# Redesigning a nanobody against ribosome-binding factor A

The surface this nanobody covers on ribosome-binding factor A, from an unclassified Spirochaetota bacterium, is a patch of β-strands bordered by loops and helices. It mixes hydrophobic side chains with charged ones and exposed backbone. All structures and outcomes here are computed predictions, and none comes from an assay.

Target sequence: MDYRTQKLEELIKEKLSLLLVKGLKDPRLLDSFITILDVKLARDGRSAKVIISVIGSEKEKSDAIRGFESARGFIQMKIGKELRVKYIPHLYFQLDDETEDRVRLVHRLIELERGEE

Starting nanobody: QVQLQESGGGLVQAGGSLRLSCTYSGQISSIDGFGWFRQAPGKERETVATIRWDNGKTQYADAVKGRFTISRDNAKDTVYLEMNSLKPEDTAVYYCASIRGRGLYNLVNNWGQGTQVTVSS

The predicted pose of the binder on its target:
């Protein structure tokens, strides 16, 4: 297990999440509910897949991806400076593939809040 | 943990109006916003409207834009969905949900029990 890879994935996830809270100006990113679910670094360390969740309609989901893609260079520059790494991976932004269905999550949370029955 | 209670559903004729209410309580300091969602029989749950806590910005599904309004009343700890010009296709169970973040995650963690809205032709 390469702990450096896992540590870098966690740092990218943390820094990108902080940029979403503060530092990105695109309304498609600022005005939406966006979560960074996971960052997966490629084996060669030259790219990373960023899995995002967007709460909203299909338009908000598409707009968020476009906002991330438009801001890719800025994001990579900001994260690179903060991590002080020689080489920042190229970021690919993808929507969650619905492995955690919103309907099932909502139903599960309702059951947990009522589970004392 | 945030507690949510929905109300205001019922039967209404096409062209009519309803106002749904979602009263919230508990640990609200971590909430980033609220949303209304709906699920019709045999369909996936869909987002209807959201409101951000920090700037009040709202977003709406295309199918309800111009007819529905999400709003909040902090004095009453309540989020509303005003539904006007209702159509039979708006028939669904409507759910209110809080949306919270913890730096790394914004998750839909707290839901109401749902309230049935039925629109007859």

Numbering runs sequentially along each chain and does not follow an antibody scheme. In the starting model, the binder's CDR2 lies against the target loop around D31 and S32. In CDR3, binder I99 rests on the target's strand residues F33 and I55, and binder L104 leans on a neighboring helix. Every change is made to the binder, and each trial is compared with the running best, initially this starting design.

## Trial 1: L104E/N106L

L104E/N106L underperforms in silico and is dropped. Binder L104 lies against target K13, E14 and S17, while N106 only grazes target T35. The variant cannot be placed reliably, so its contacts are unknown. Putting a glutamate near target E14 may be unfavorable, but the leucine at 106 could equally be responsible.

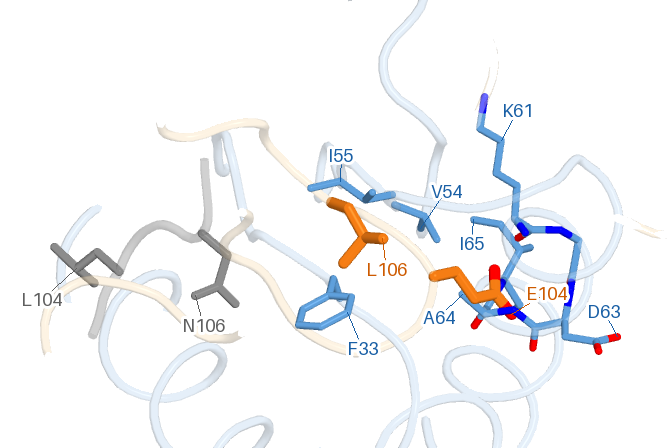
L104E/N106L laid onto the earlier pose near target F33, V54 and I55, with old side chains gray, new ones orange and target residues blue. Each close-up shows one of several predicted models, with close polar atoms joined by dashes; the text counts only contacts that most of the models share.

## Trial 2: Q59H/V108M

Q59H/V108M is expected to hurt, so the starting design stays. Binder Q59 hydrogen-bonds to target S32 and the backbone of D31, and rests against E60. V108 skims target I55 and L105. The variant has no dependable pose, though a rigid histidine ring may be a poor substitute for the amide at 59.

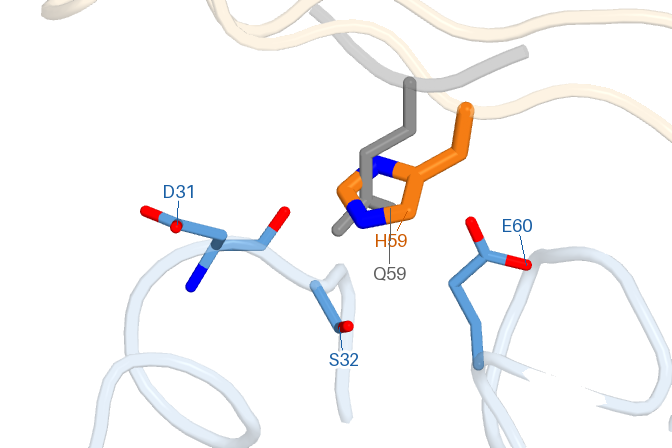
Q59H with target D31, S32 and E60.

## Trial 3: D32R/Q59N

D32R/Q59N outperforms the start by a wide margin in silico and becomes the running best. The shorter N59 keeps the bond to the target's D31 backbone and trades the S32 bond for one to E60. Binder R32 has less contact with target F33 than the aspartate had.

The pose also shifts. Binder T47 now hydrogen-bonds to the target's G56 backbone, D62 meets target K59, and N106 settles onto target F33. Binder F37 and T50 lose their packing on target I55 and F33, respectively. The gain may come from this reseating, which cannot be assigned to either change alone.

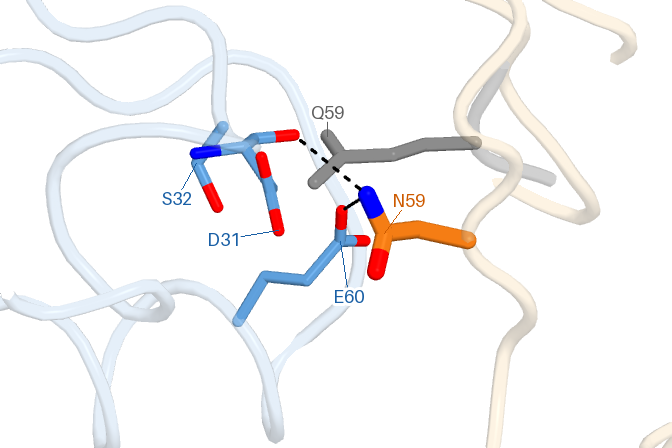
Q59N beside target D31, S32 and E60.

## Trial 4: R52F/K57Q/N106L

R52F/K57Q/N106L is predicted to be very damaging and is discarded. In the running best, binder R52 and K57 both sit against target D31, with R52 also touching F33 and bonding to the S32 backbone. Binder N106 covers target F33 and hydrogen-bonds to T35 and the I34 backbone.

No trustworthy pose emerges for the variant. It removes the positive charges beside an aspartate and the amide beside a strand, and either loss could matter.

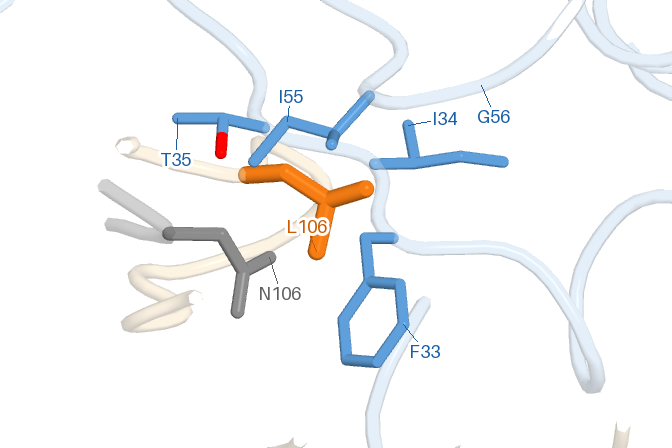
N106L laid onto the earlier pose, with target F33, I34, T35 and I55.

## Trial 5: G101S/L104Y

G101S/L104Y is predicted to be advantageous and is carried forward. Binder L104 covers target S17 and L18, and the tyrosine extends that contact to V21. Its larger ring plausibly buries more of the helix's hydrophobic face.

S101 brushes target E113, where the glycine had no steady partner. Binder S30 also gains a hydrogen bond to E113, and R100 a salt bridge, so the tyrosine may not account for the whole gain.

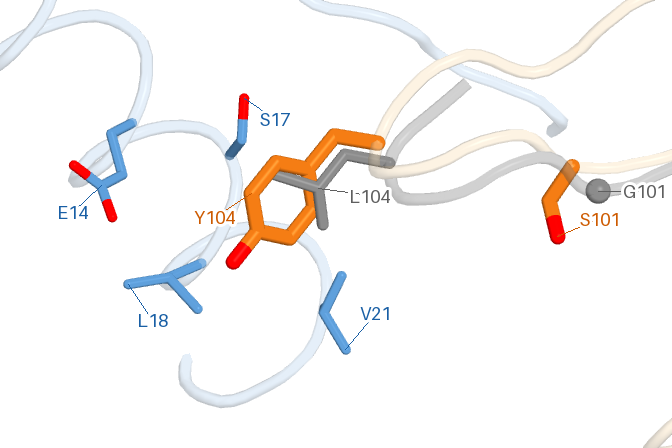
L104Y and G101S, with target E14, S17, L18 and V21.

## Trial 6: R52K/L107F/V108I

R52K/L107F/V108I is expected to help and becomes the new running best. Binder K52 keeps the arginine's positive charge and its contact with target D31 and F33, but gives up the bond to the S32 backbone. Position 107 leaves target L109 and I110 and only glances off I55. I108 sits on target I55 as the valine did.

The larger isoleucine might fit more snugly, but the contacts do not really explain the improvement.

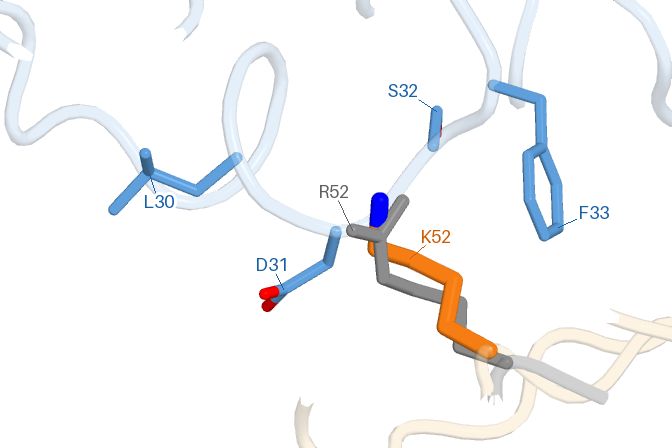
R52K among target L30, D31, S32 and F33.

## Trial 7: R32Y/I99L

R32Y/I99L underperforms badly in silico and is set aside. Binder R32 has only marginal contact with target F33, whereas I99 spans F33 and I55. The variant's position on the target is unresolved. Leucine branches differently from isoleucine and may fit that spot poorly, or the tyrosine may crowd its neighbors.

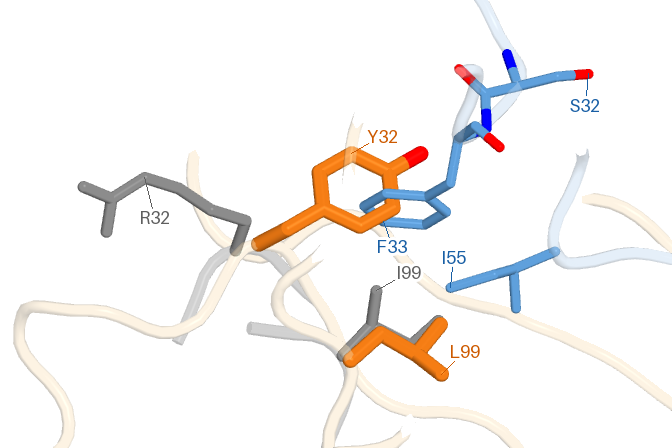
I99L and R32Y laid onto the earlier pose, near target S32, F33 and I55.

## Trial 8: T50M/N59F/I108V

T50M/N59F/I108V is expected to hurt and is not kept. Binder M50 fills in against target F33, I55 and G56, where the threonine made only light contact, and V108 stays on I55. Binder R32 gains packing on target F33, and K57 a salt bridge to D31.

F59 lies against target D31 and E60 but cannot reproduce the asparagine's hydrogen bonds to them. The extra packing may not repay the loss of a polar partner for these acidic residues.

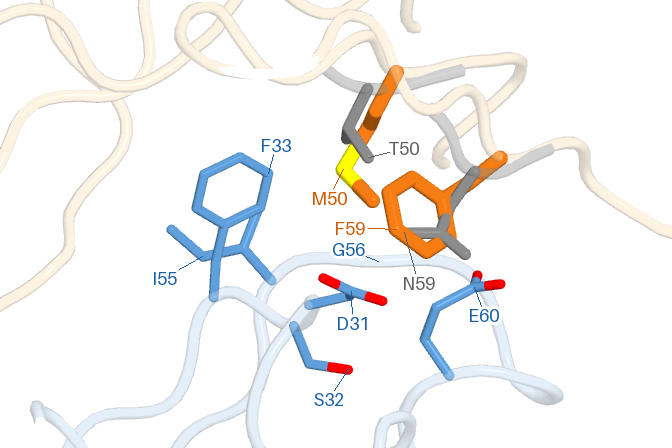
T50M and N59F with target D31, F33, I55, G56 and E60.

## Trial 9: Y105I/N106E

Y105I/N106E underperforms in silico, leaving the running best unchanged. Binder I105 still touches target T35 but lacks the tyrosine's hydrogen bond to K13. E106 preserves the asparagine's contacts with target F33, I34 and T35.

Elsewhere, binder N59 loses its bond to target E60, while T50 gains packing on F33 and K52 a bond to the L30 backbone. The missing K13 and E60 bonds are plausible causes, as is placing a charge beside F33.

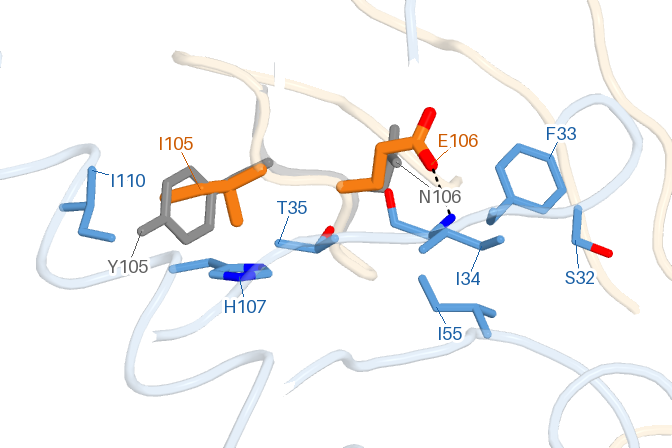
Y105I and N106E with target F33, I34, T35 and I55.

## Trial 10: N59Q/Y105P

N59Q/Y105P is predicted to be severely damaging and is rejected. Binder Q59 returns to bonding with target S32 in place of E60. P105 loses the tyrosine's hold on target K13 and T35 and merely grazes L37.

The pose shifts, taking binder N106 off target F33 as T50 moves onto it. Proline restricts the backbone and may distort this part of CDR3, although the glutamine could also contribute.

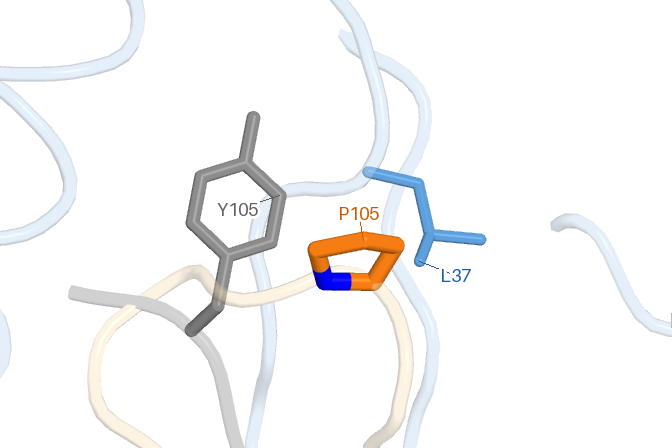
Y105P near target L37, with the old binder laid onto the new pose.

## Trial 11: N106S/N109P

N106S/N109P is expected to hurt considerably and goes no further. Binder S106 touches target T35 but loses the asparagine's packing on F33 and its hydrogen bonds to the strand. P109 skims target I55, where N109 had no lasting contact.

The binder moves as well. Its Y104 leaves target S17 and V21, Y105 swaps K13 for S17 and L18, and F107 lands on F33. This suggests that the strand bonds, the backbone shape at 109, or both keep CDR3 aligned.

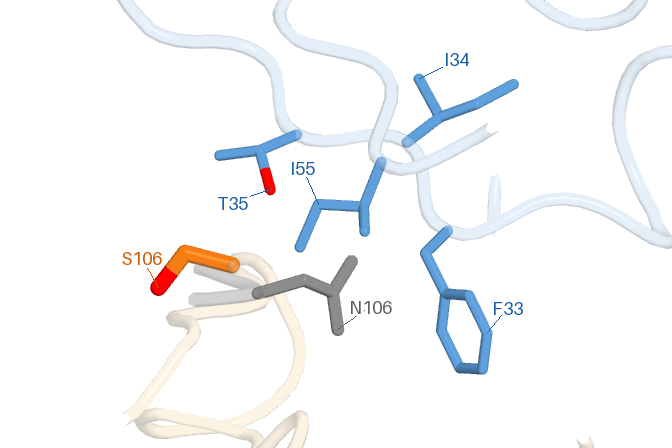
N106S beside target F33, I34, T35 and I55.

## Trial 12: I51L/R102N/F107T

I51L/R102N/F107T falls far below the running best in silico and is dropped. Binder position 51 stays at the fringe of target F33, and T107 meets target H107 where the phenylalanine brushed I55. N102 cannot form the arginine's salt bridge to target E116 and only just reaches E117.

Losing a positive charge beside this acidic stretch is the most visible cost, though the other changes may disturb the binder's own packing.

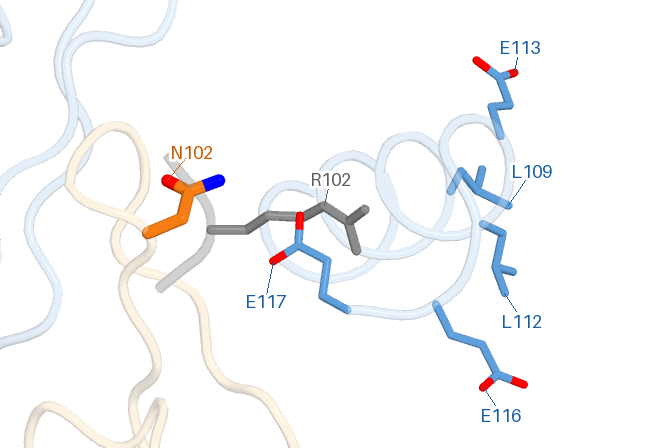
R102N near target E113, E116 and E117.

## Trial 13: R32D/K52R/Y104L

R32D/K52R/Y104L, which restores the starting residues at these positions, is predicted to be strongly damaging and is discarded. Binder position 32 remains marginal against target F33, and R52 regains its bond to the S32 backbone. L104 no longer reaches target V21, and I108 loses contact with I55.

Reduced hydrophobic coverage would fit trial 5. The negative charge at 32 may matter too, despite its limited contact.

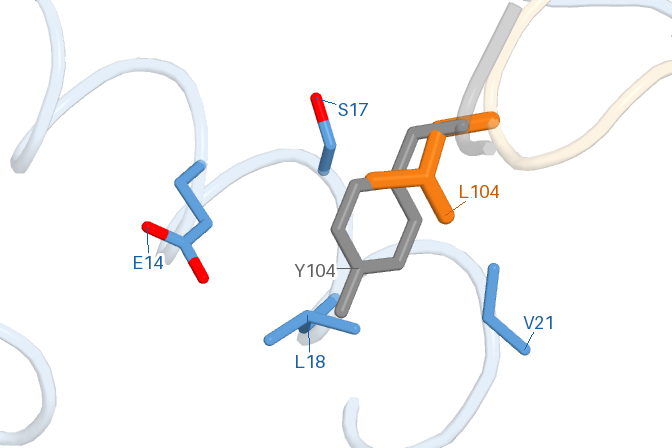
Y104L against target E14, S17, L18 and V21.

## Trial 14: N59H/Y105W

N59H/Y105W underperforms in silico and is not adopted. Binder H59 touches target D31 and E60 without the asparagine's hydrogen bonds. W105 spreads beyond target T35 to L37, L105 and L112, but gives up the bond to K13. As in trial 8, broader packing does not appear to compensate for lost hydrogen bonds.

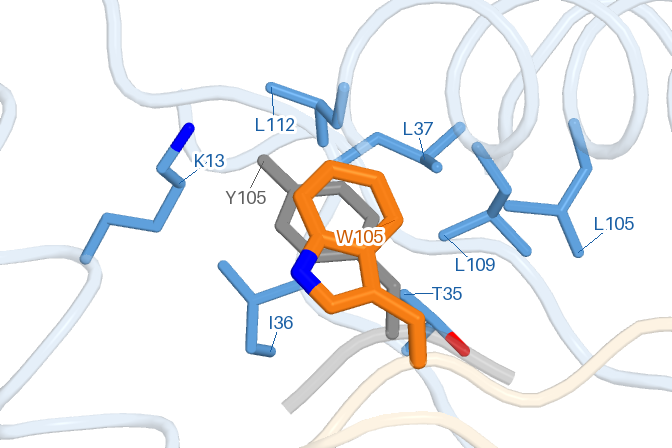
Y105W with target K13, T35, L37, L105 and L112.

## Trial 15: I99T/F107Y

I99T/F107Y is expected to do substantial harm, so the running best stands. Binder I99 sits on target F33 and I55, with F107 at the edge of I55. The variant yields no reliable arrangement. Both changes bring a hydroxyl toward a hydrophobic patch, and threonine also shrinks the side chain at 99, so poorer burial is a reasonable guess.

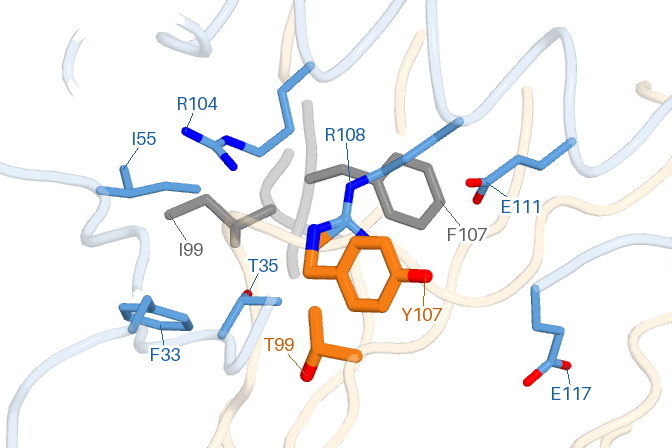
F107Y and I99T with target F33, T35 and I55.

## Trial 16: G33Y/Y104Q

G33Y/Y104Q is predicted to be highly damaging and is rejected. Binder G33 lies just within reach of target F33, while Y104 covers target S17, L18 and V21. The variant cannot be positioned with confidence. There may be no room for a ring at 33, and glutamine is probably a poor match for the hydrophobic helix face.

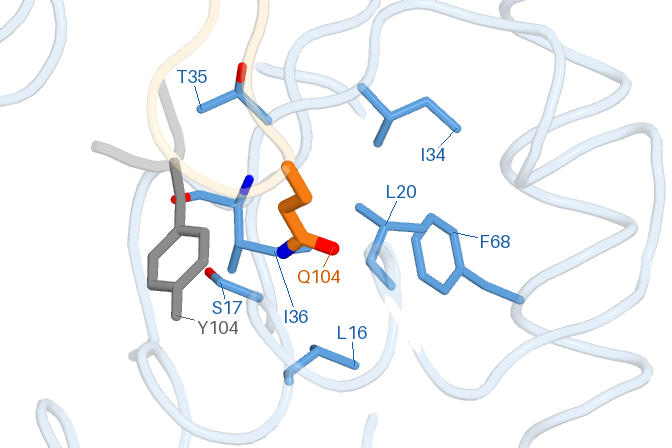
Y104Q laid onto the earlier pose, near target L16, S17, L20 and I34.

## What the predictions favor on this target

The overall best is the design from trial 6, carrying D32R/R52K/Q59N/G101S/L104Y/L107F/V108I. It far outperforms the start in silico, and its interface is modelled with confidence.

Final nanobody: QVQLQESGGGLVQAGGSLRLSCTYSGQISSIRGFGWFRQAPGKERETVATIKWDNGKTNYADAVKGRFTISRDNAKDTVYLEMNSLKPEDTAVYYCASIRSRGYYNFINNWGQGTQVTVSS

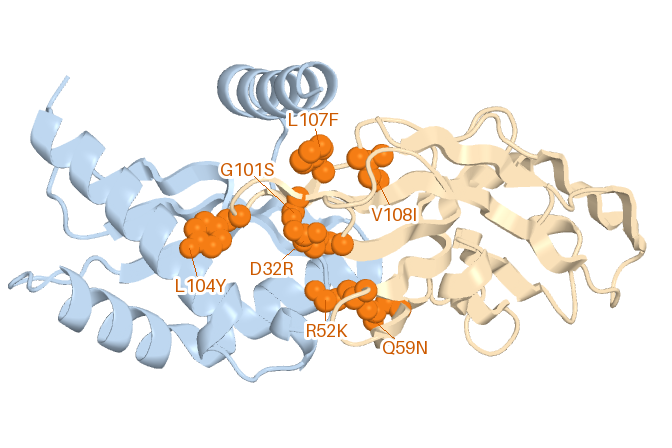
The final complex, with the target pale blue, the binder pale orange and side chains that differ from the start shown as orange spheres.

Every trial combines changes, so preferences at individual positions are inferences. The predictions favor hydrophobic cover for target F33 and I55, supplied by binder I99 and I108, and a large aromatic side chain at 104 to reach along the helix to target V21.

Around that center, they favor well-placed polar groups. Binder N106 hydrogen-bonds to the target strand at I34 and T35, Y105 to target K13, and N59 to target E60 and the D31 backbone. Positive side chains appear to suit the acidic edges, with binder K52 and K57 beside target D31 and R102 paired with E116. Framework residues T47 and D62 add contacts to target G56 and K59.

The predictions argue against rings at binder position 59, polar replacements at 99 or 104, prolines at 105 or 109, and bulk at 33. More generally, they disfavor giving up the hydrogen bonds at 59, 105 or 106, even in exchange for extra packing.